Side-chain substitutions in a minibinder against a bacterial peptidase domain

The binder covered a surface of β-strands and neighbouring loops on its target, a peptidase S24/S26A/S26B/S26C domain-containing protein from a Gammaproteobacteria bacterium. All structures and binding effects were computed, not measured.

Target sequence: MLRIFKVSGGSMHPTLHAGDWIITTQHRGPRIHDIVVSMLESNFFVVKRVQQIDGDSLVLAGDNPRLNSSYCDNPMPITSWMGTVLASFRYPFKFRFEFSATL

Starting binder, 74 residues: SKEKLIKAIRESMEAYDEEGEAYYNEEGAERLTEPFDISVEELYEVLKELFPERLETVDEFIERLKKLVEAEAQ

The two are predicted to dock like this:
């Protein structure tokens, strides 16, 4: 069973664009450099890249250098994690796998 | 279900404008819609309906997704 979200913001550009659809799994926990979906509040989901994992905390940031204000010193609890992105697709039909190309 | 996902994707395609980086948000927050729960087989049916001119590409995507899902499971 997969979970699919639509991206509506630009904080992950150029990796993800607004209008992209992402396919996520919860089969394994998050790893450094994964792109993950986290729930901030009830029904409030964001997509970010894992920069660091400290025990029960995730440090997340967006990929977009023009919106790097999402670099944050305030870790999120690991219980906010809702899944890891496996693939994306966009109109007219382009798709992507392998989002953790850098160390 | 599949019908709801087909409708959601089709509406997103119709709302996608020609401004290139449309819907770009400069505030740094990335928001998502509420999720759809779907099987790989259901997703294949959805994508074939939505992208009938791209069936070979849809087949490739689904084949690779199945392999990745199987690898993550075992």
């Amino acid at each position: 069973m997969l979970r699919i979200f639509k991206v509506s913001g630009g904080s992950m550009h150029p990796t993800l664009h607004a209008g992209d659809w992402i396919i996520t799994t919860q089969h394994r926990g998050p790893r450094i450099h994964d792109i993950v979906v986290s729930m901030l509040e009830s029904n409030f989901f964001v997509v970010k890249r894992v920069q660091q994992i400290d025990g029960d905390s995730l440090v997340l940031a967006g990929d977009n250098p023009r919106l790097n204000s999402s670099y944050c010193d305030n870790p999120m609890p690991i219980t906010s994690w809702m899944g890891t992105v496996l693939a994306s697709f966009r109109y007219p039909f382009k798709f992507r796998f392998e989002f953790s190309a850098t160390l | 279900s599949k019908e709801k996902l087909i409708k959601a994707i089709r509406e997103s395609m119709e709302a996608y404008d020609e401004e290139g980086e449309a819907y770009y948000n400069e505030e740094g927050a990335e928001r998502l819609t509420e999720p759809f729960d779907i099987s790989v087989e259901e997703l294949y049916e959805v994508l074939k309906e939505l992208f009938p001119e791209r069936l070979e590409t849809v087949d490739e995507f689904i084949e690779r997704l199945k392999k990745l899902v199987e690898a993550e499971a075992q």

Each mutant was compared with the template, the best design up to that point. Substitutions always refer to the binder, and target residues are labelled as such.

1. Thr57Leu was predicted to leave binding about the same. In helix 4, both side chains lay against target Phe93 and Phe95, so the more hydrophobic leucine found no new partner.

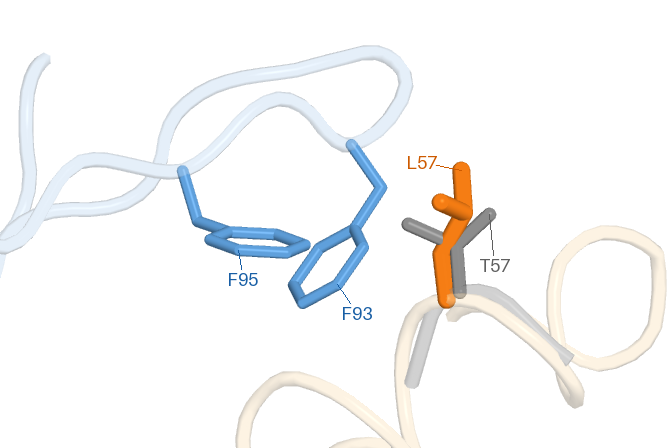
Thr57Leu beside target Phe93 and Phe95, with the old side chain gray, the new one orange and target residues blue. The close-ups each come from a single predicted structure, whose polar contacts are dashed; a bond that most other predictions lack is treated as absent in the text.

2. With Glu30Asn, predicted binding was essentially unchanged. The loop glutamate had touched target Ser11. Asparagine added hydrogen bonds to that serine and the backbone of target Val47, perhaps merely replacing bonds to water.

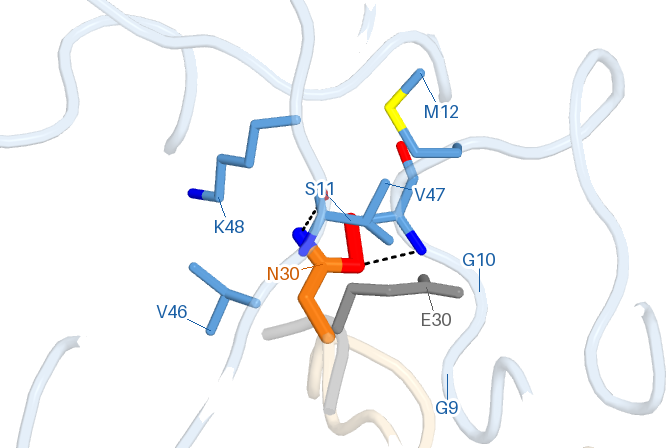
Glu30Asn near target Ser11, Val47 and Lys48.

3. Glu30Asp, Ile38Val, Thr57Glu and Arg64Glu together made little difference to predicted binding. Asp30 gained a hydrogen bond to target Ser11 and a salt bridge with target Lys48, and Val38 kept its strand contacts. Position 57 lost target Phe93, while position 64 moved from target Phe97 to Phe99. Gains and losses may have cancelled.

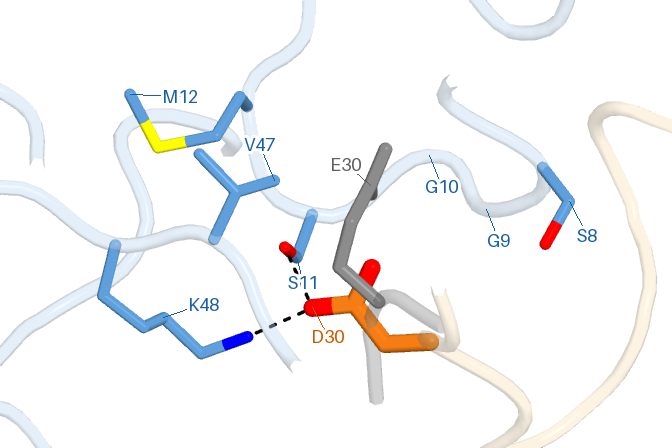
Glu30Asp near target Ser11 and Lys48.

4. Leu68Val was predicted to bind about as well as the template. The shorter side chain in helix 4 still reached target Leu86 and Phe97, which probably explained the tolerance.

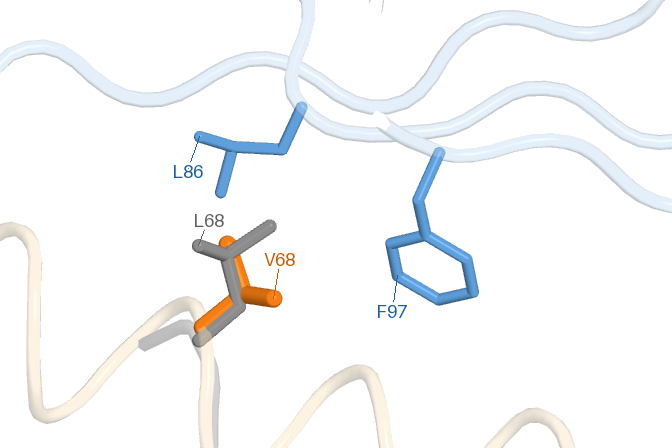
Leu68Val beside target Leu86 and Phe97.

5. Ile9Met left predicted binding much as it was. Both hydrophobic side chains reached from helix 1 to target Trp21 and Phe89. None of the substitutions so far was kept.

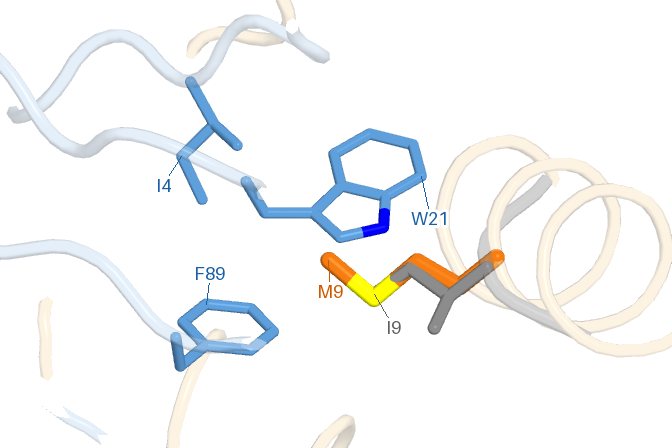
Ile9Met beside target Ile4, Trp21 and Phe89.

6. Glu72Ile was predicted to strengthen binding, and this mutant became the template. Near the end of helix 4, glutamate had touched target Leu86 and formed a salt bridge with target Arg28. Isoleucine lay against target His27 and Arg28 instead. An exposed salt bridge is often worth little, so nonpolar contact with these side chains may have served better. Contacts also shifted elsewhere, with binder Leu5 reaching target Ile4 and binder Ile9 reaching target Tyr91.

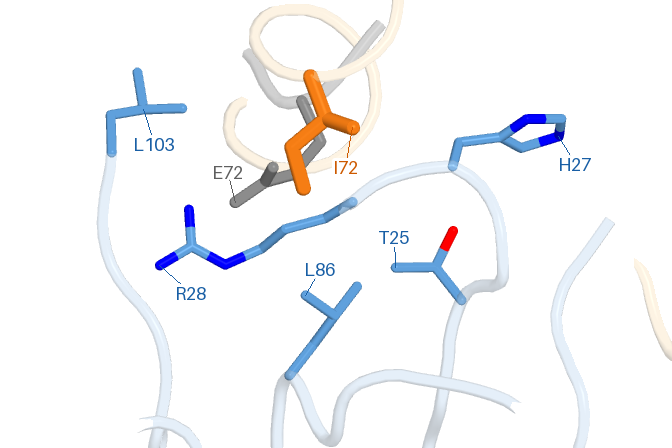
Glu72Ile near target His27, Arg28 and Leu86.

7. Ile38Val had no appreciable effect on predicted binding and was set aside. Valine lost side-chain contact with target Leu2 but kept the backbone hydrogen bond to it and the contact with target Ile4. Both residues are β-branched and suit a strand.

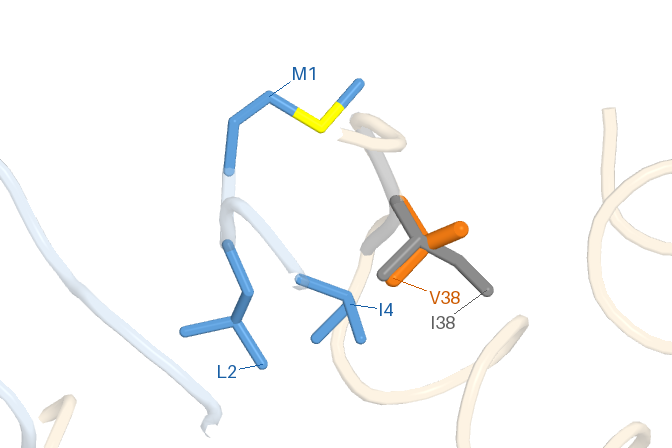
Ile38Val beside target Met1, Leu2 and Ile4.

8. For Glu34Tyr, Leu47Met, Arg54Phe and Ala71Met combined, predicted binding stayed level, and the template was retained. The binder shifted: position 47 traded target Phe97 for Phe93, and position 54 traded target Phe95 for Pro92 and Phe93. Neither Tyr34 nor Met71 made lasting contact, so the added hydrophobic bulk seemed mainly to rearrange the interface.

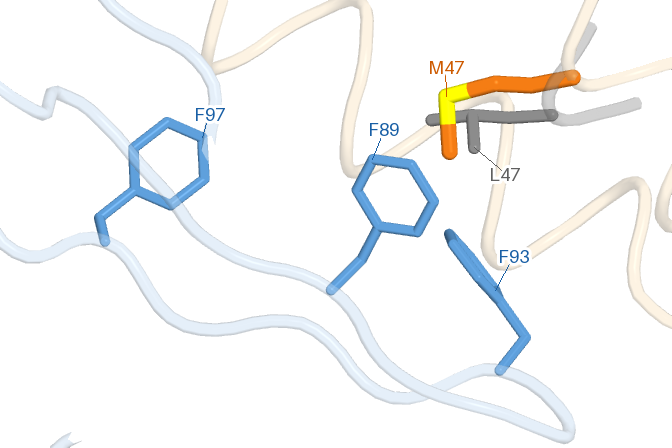
Leu47Met among target Phe89, Phe93 and Phe97.

9. Phe61Leu was predicted to weaken binding and was dropped. From helix 4, the ring had reached target Ile23, Ala87, Phe97 and Phe99, whereas leucine touched only target Phe95 and Phe97. The smaller side chain probably left the hydrophobic floor at target Ile23 and Ala87 poorly covered.

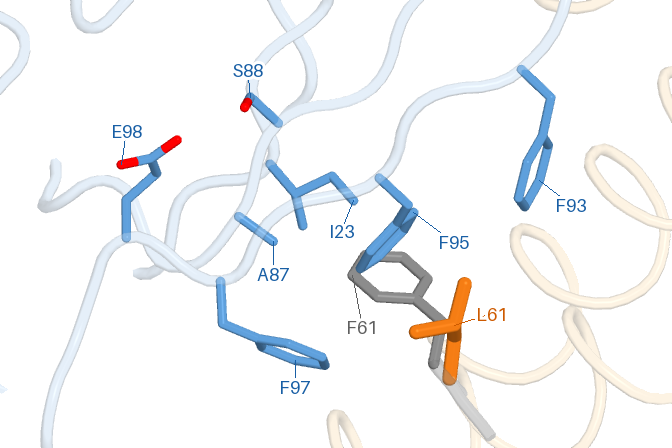
Phe61Leu near target Ile23, Ala87, Phe95 and Phe97.

10. The mutant carrying Tyr24Arg, Glu30Lys, Phe51Leu and Leu65Ile was predicted to bind worse and was discarded. Position 24 lost target Gly10 and Leu67, and lysine gave up the hydrogen bonds that Glu30 made to the target Gly9–Ser11 loop in this template. Position 51 lost target Phe89 and Phe97, and position 65 lost target Leu86 and Phe99. Any of these losses could have contributed.

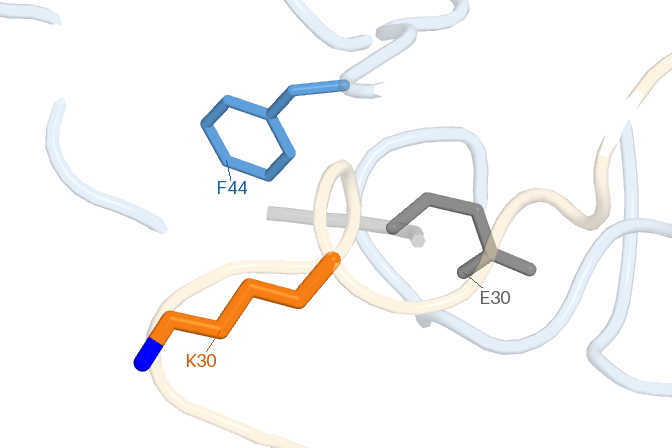
Glu30Lys with target Phe44, the old binder superimposed on the new pose.

11. With Leu65Trp, predicted binding was far weaker, and leucine stayed. Leucine in helix 4 had fitted against target Ile23, Leu86 and Phe99. Tryptophan lost target Phe99 and reached target Leu2 and Ala87, while distant Glu30 of the binder lost hydrogen bonds to the target backbone. The indole was probably too bulky for the site, despite its new contacts.

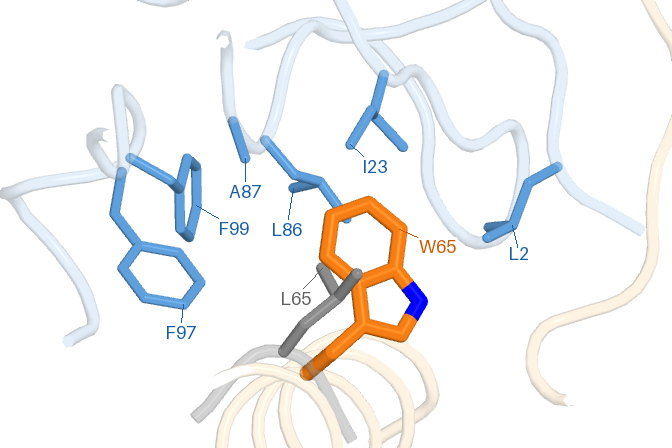
Leu65Trp among target Leu2, Ile23, Leu86, Ala87 and Phe99.

12. Arg31Ile was predicted neither to strengthen nor to weaken binding, and it was not kept. Arginine had touched target Phe44 and hydrogen-bonded through its backbone to target Ser8. Isoleucine instead met target Phe5, Val37, Phe45 and Val47, while binder Leu32 lost target Ile22 and Val46. The loop seemed to have slipped, with Ile31 taking over part of its neighbour's role.

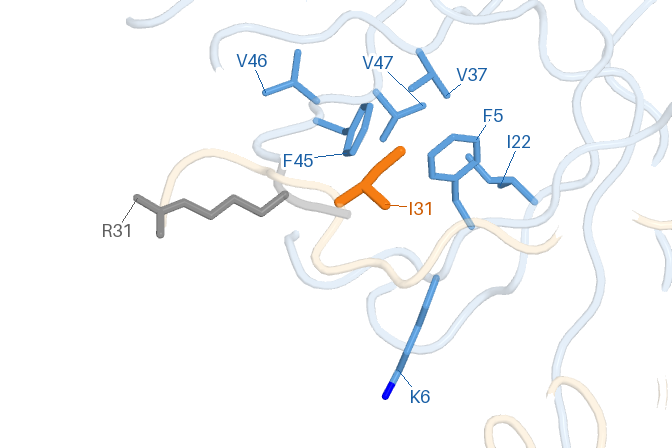
Arg31Ile near target Phe5, Val37, Phe45 and Val47.

13. Ile9Val, Ala22Pro, Tyr24Val and Val40Trp were together predicted to weaken binding, so none was adopted. Position 9 lost target Phe89, position 24 lost target Gly10 and Leu67, and Trp40 reached only target Leu2, as valine had. Proline may also have strained helix 2, but the effects could not be separated.

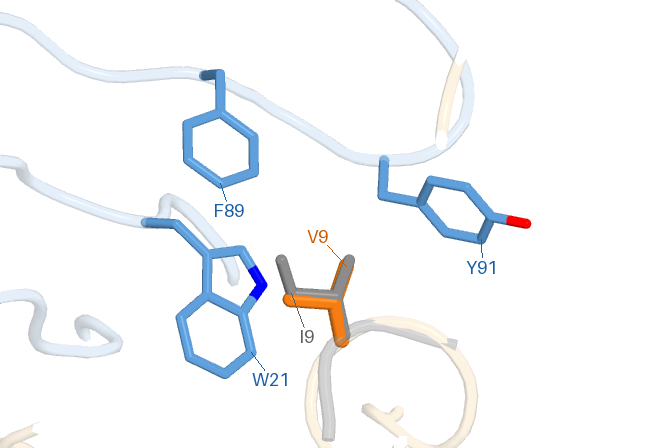
Ile9Val beside target Trp21, Phe89 and Tyr91.

14. Predicted binding was stronger with Glu27Pro, Glu30Asn, Thr33Pro and Ile38Val, and all four entered the template. Pro27 made no lasting contact, Asn30 only grazed the loop that glutamate had bonded, and Pro33 touched target Lys6 without threonine's hydrogen bonds. Val38 kept its strand pairing. Elsewhere, binder Glu21 gained a salt bridge with target Arg66, and the backbone of binder Ala29 replaced that of Arg31 in bonding to target Ser8. Glu30Asn and Ile38Val had each been neutral in earlier templates, so the prolines may have helped by stiffening the loop, although neither was tested alone.

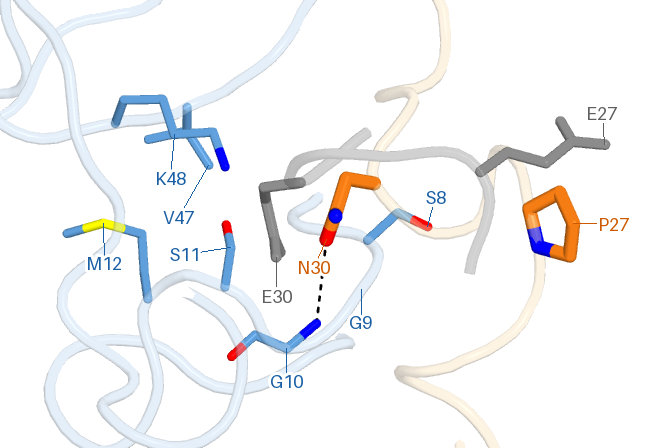
Glu30Asn and Glu27Pro, shown with target Ser8 to Met12, Val47 and Lys48.

15. Pro35Gln was predicted to bind worse, and proline was retained. Both residues touched target Arg3 and Phe5, so local contacts did not explain the result. The binder shifted, however, suggesting that proline had steadied the loop leading into its strand.

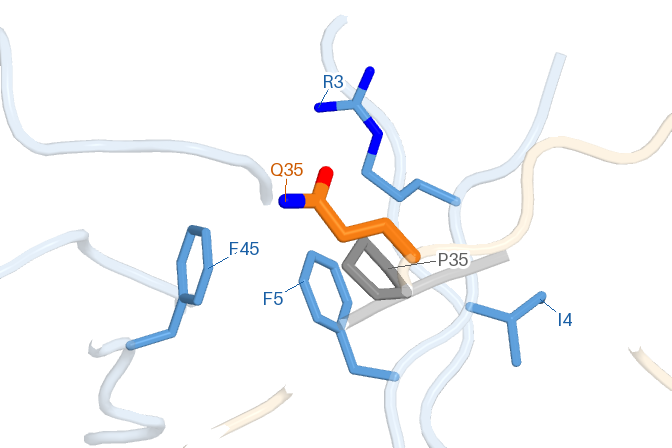
Pro35Gln beside target Arg3, Phe5 and Phe45.

16. Tyr16Gln, Glu21Arg, Pro35Gln and Thr57Glu gave weaker predicted binding and were rejected. Position 16 lost target Arg90, and the charge reversal at 21 removed the salt bridge with target Arg66. Gln35 kept only target Phe5, position 57 moved from target Phe97 to Phe93, and the binder shifted. Since Pro35Gln was unfavourable alone, the cost of the others remained uncertain.

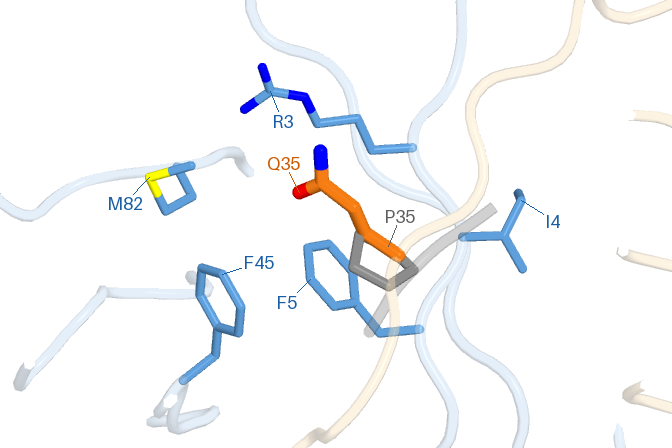
Pro35Gln near target Arg3, Ile4 and Phe5.

17. Glu26Asn left predicted binding about equal and was not carried forward. Neither loop residue made lasting contact with the target. The contact between binder Glu21 and target Arg66 disappeared here too, which suggested that it was dispensable.

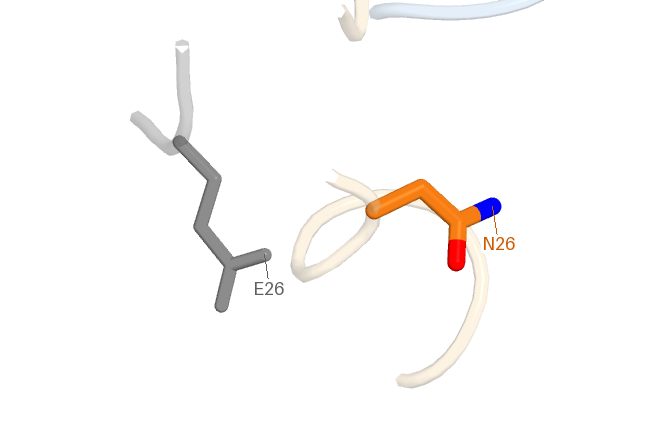
Glu26Asn, with the old binder superimposed on the new pose and no target residue near enough to draw.

18. Leu43Val was predicted to weaken binding and was dropped. Leucine in helix 3 had rested on target Ile23, whereas valine only brushed target Ile4 and Ile23. Its shorter reach, and perhaps its poorer fit to a helix, probably loosened this patch.

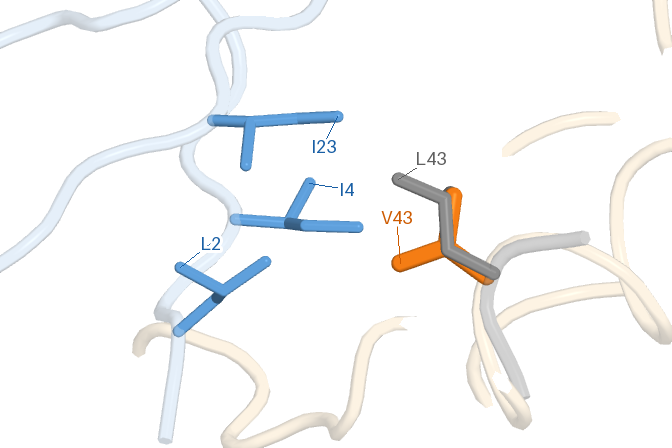
Leu43Val near target Leu2, Ile4 and Ile23.

Mutant 14 was the best design overall. It carried Glu27Pro, Glu30Asn, Thr33Pro, Ile38Val and Glu72Ile, and was predicted to bind far better than the starting binder, with a confidently modelled interface.

Final binder: SKEKLIKAIRESMEAYDEEGEAYYNEPGANRLPEPFDVSVEELYEVLKELFPERLETVDEFIERLKKLVEAIAQ

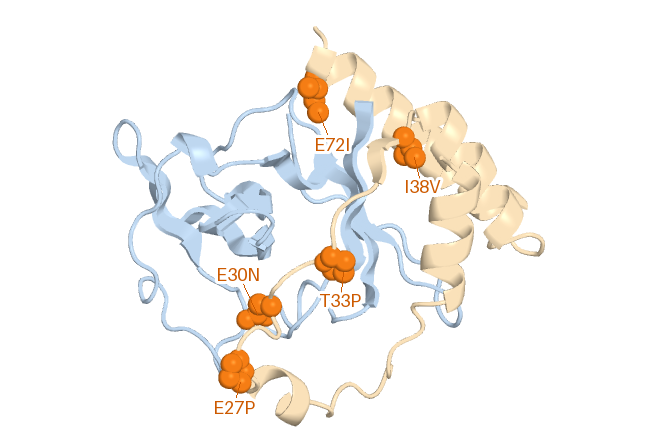
The final complex, with the target pale blue, the binder pale orange and side chains that differ from the start as orange spheres.

For this target, the predictions favoured hydrophobic side chains of well-matched size around target Ile23: phenylalanine at binder position 61 and leucine at 43 and 65. Smaller residues at 43 or 61, and above all tryptophan at 65, were changes to avoid. At 72, isoleucine against target His27 and Arg28 was preferred to a salt-bridging glutamate.

The final model also paired the backbones of binder Phe36 and Val38 with target Ile4 and Leu2, and set binder Leu32 among target Phe5, Val7 and Phe45 to Val47, although 32 and 36 were never varied. Proline was favoured over glutamine at 35, while prolines at 27 and 33, like the aromatic residues at 24 and 51, had support only from combined substitutions. Positions 9, 38, 57 and 68 each tolerated another aliphatic residue, and extra hydrogen bonds or hydrophobic bulk did not by themselves improve predicted binding.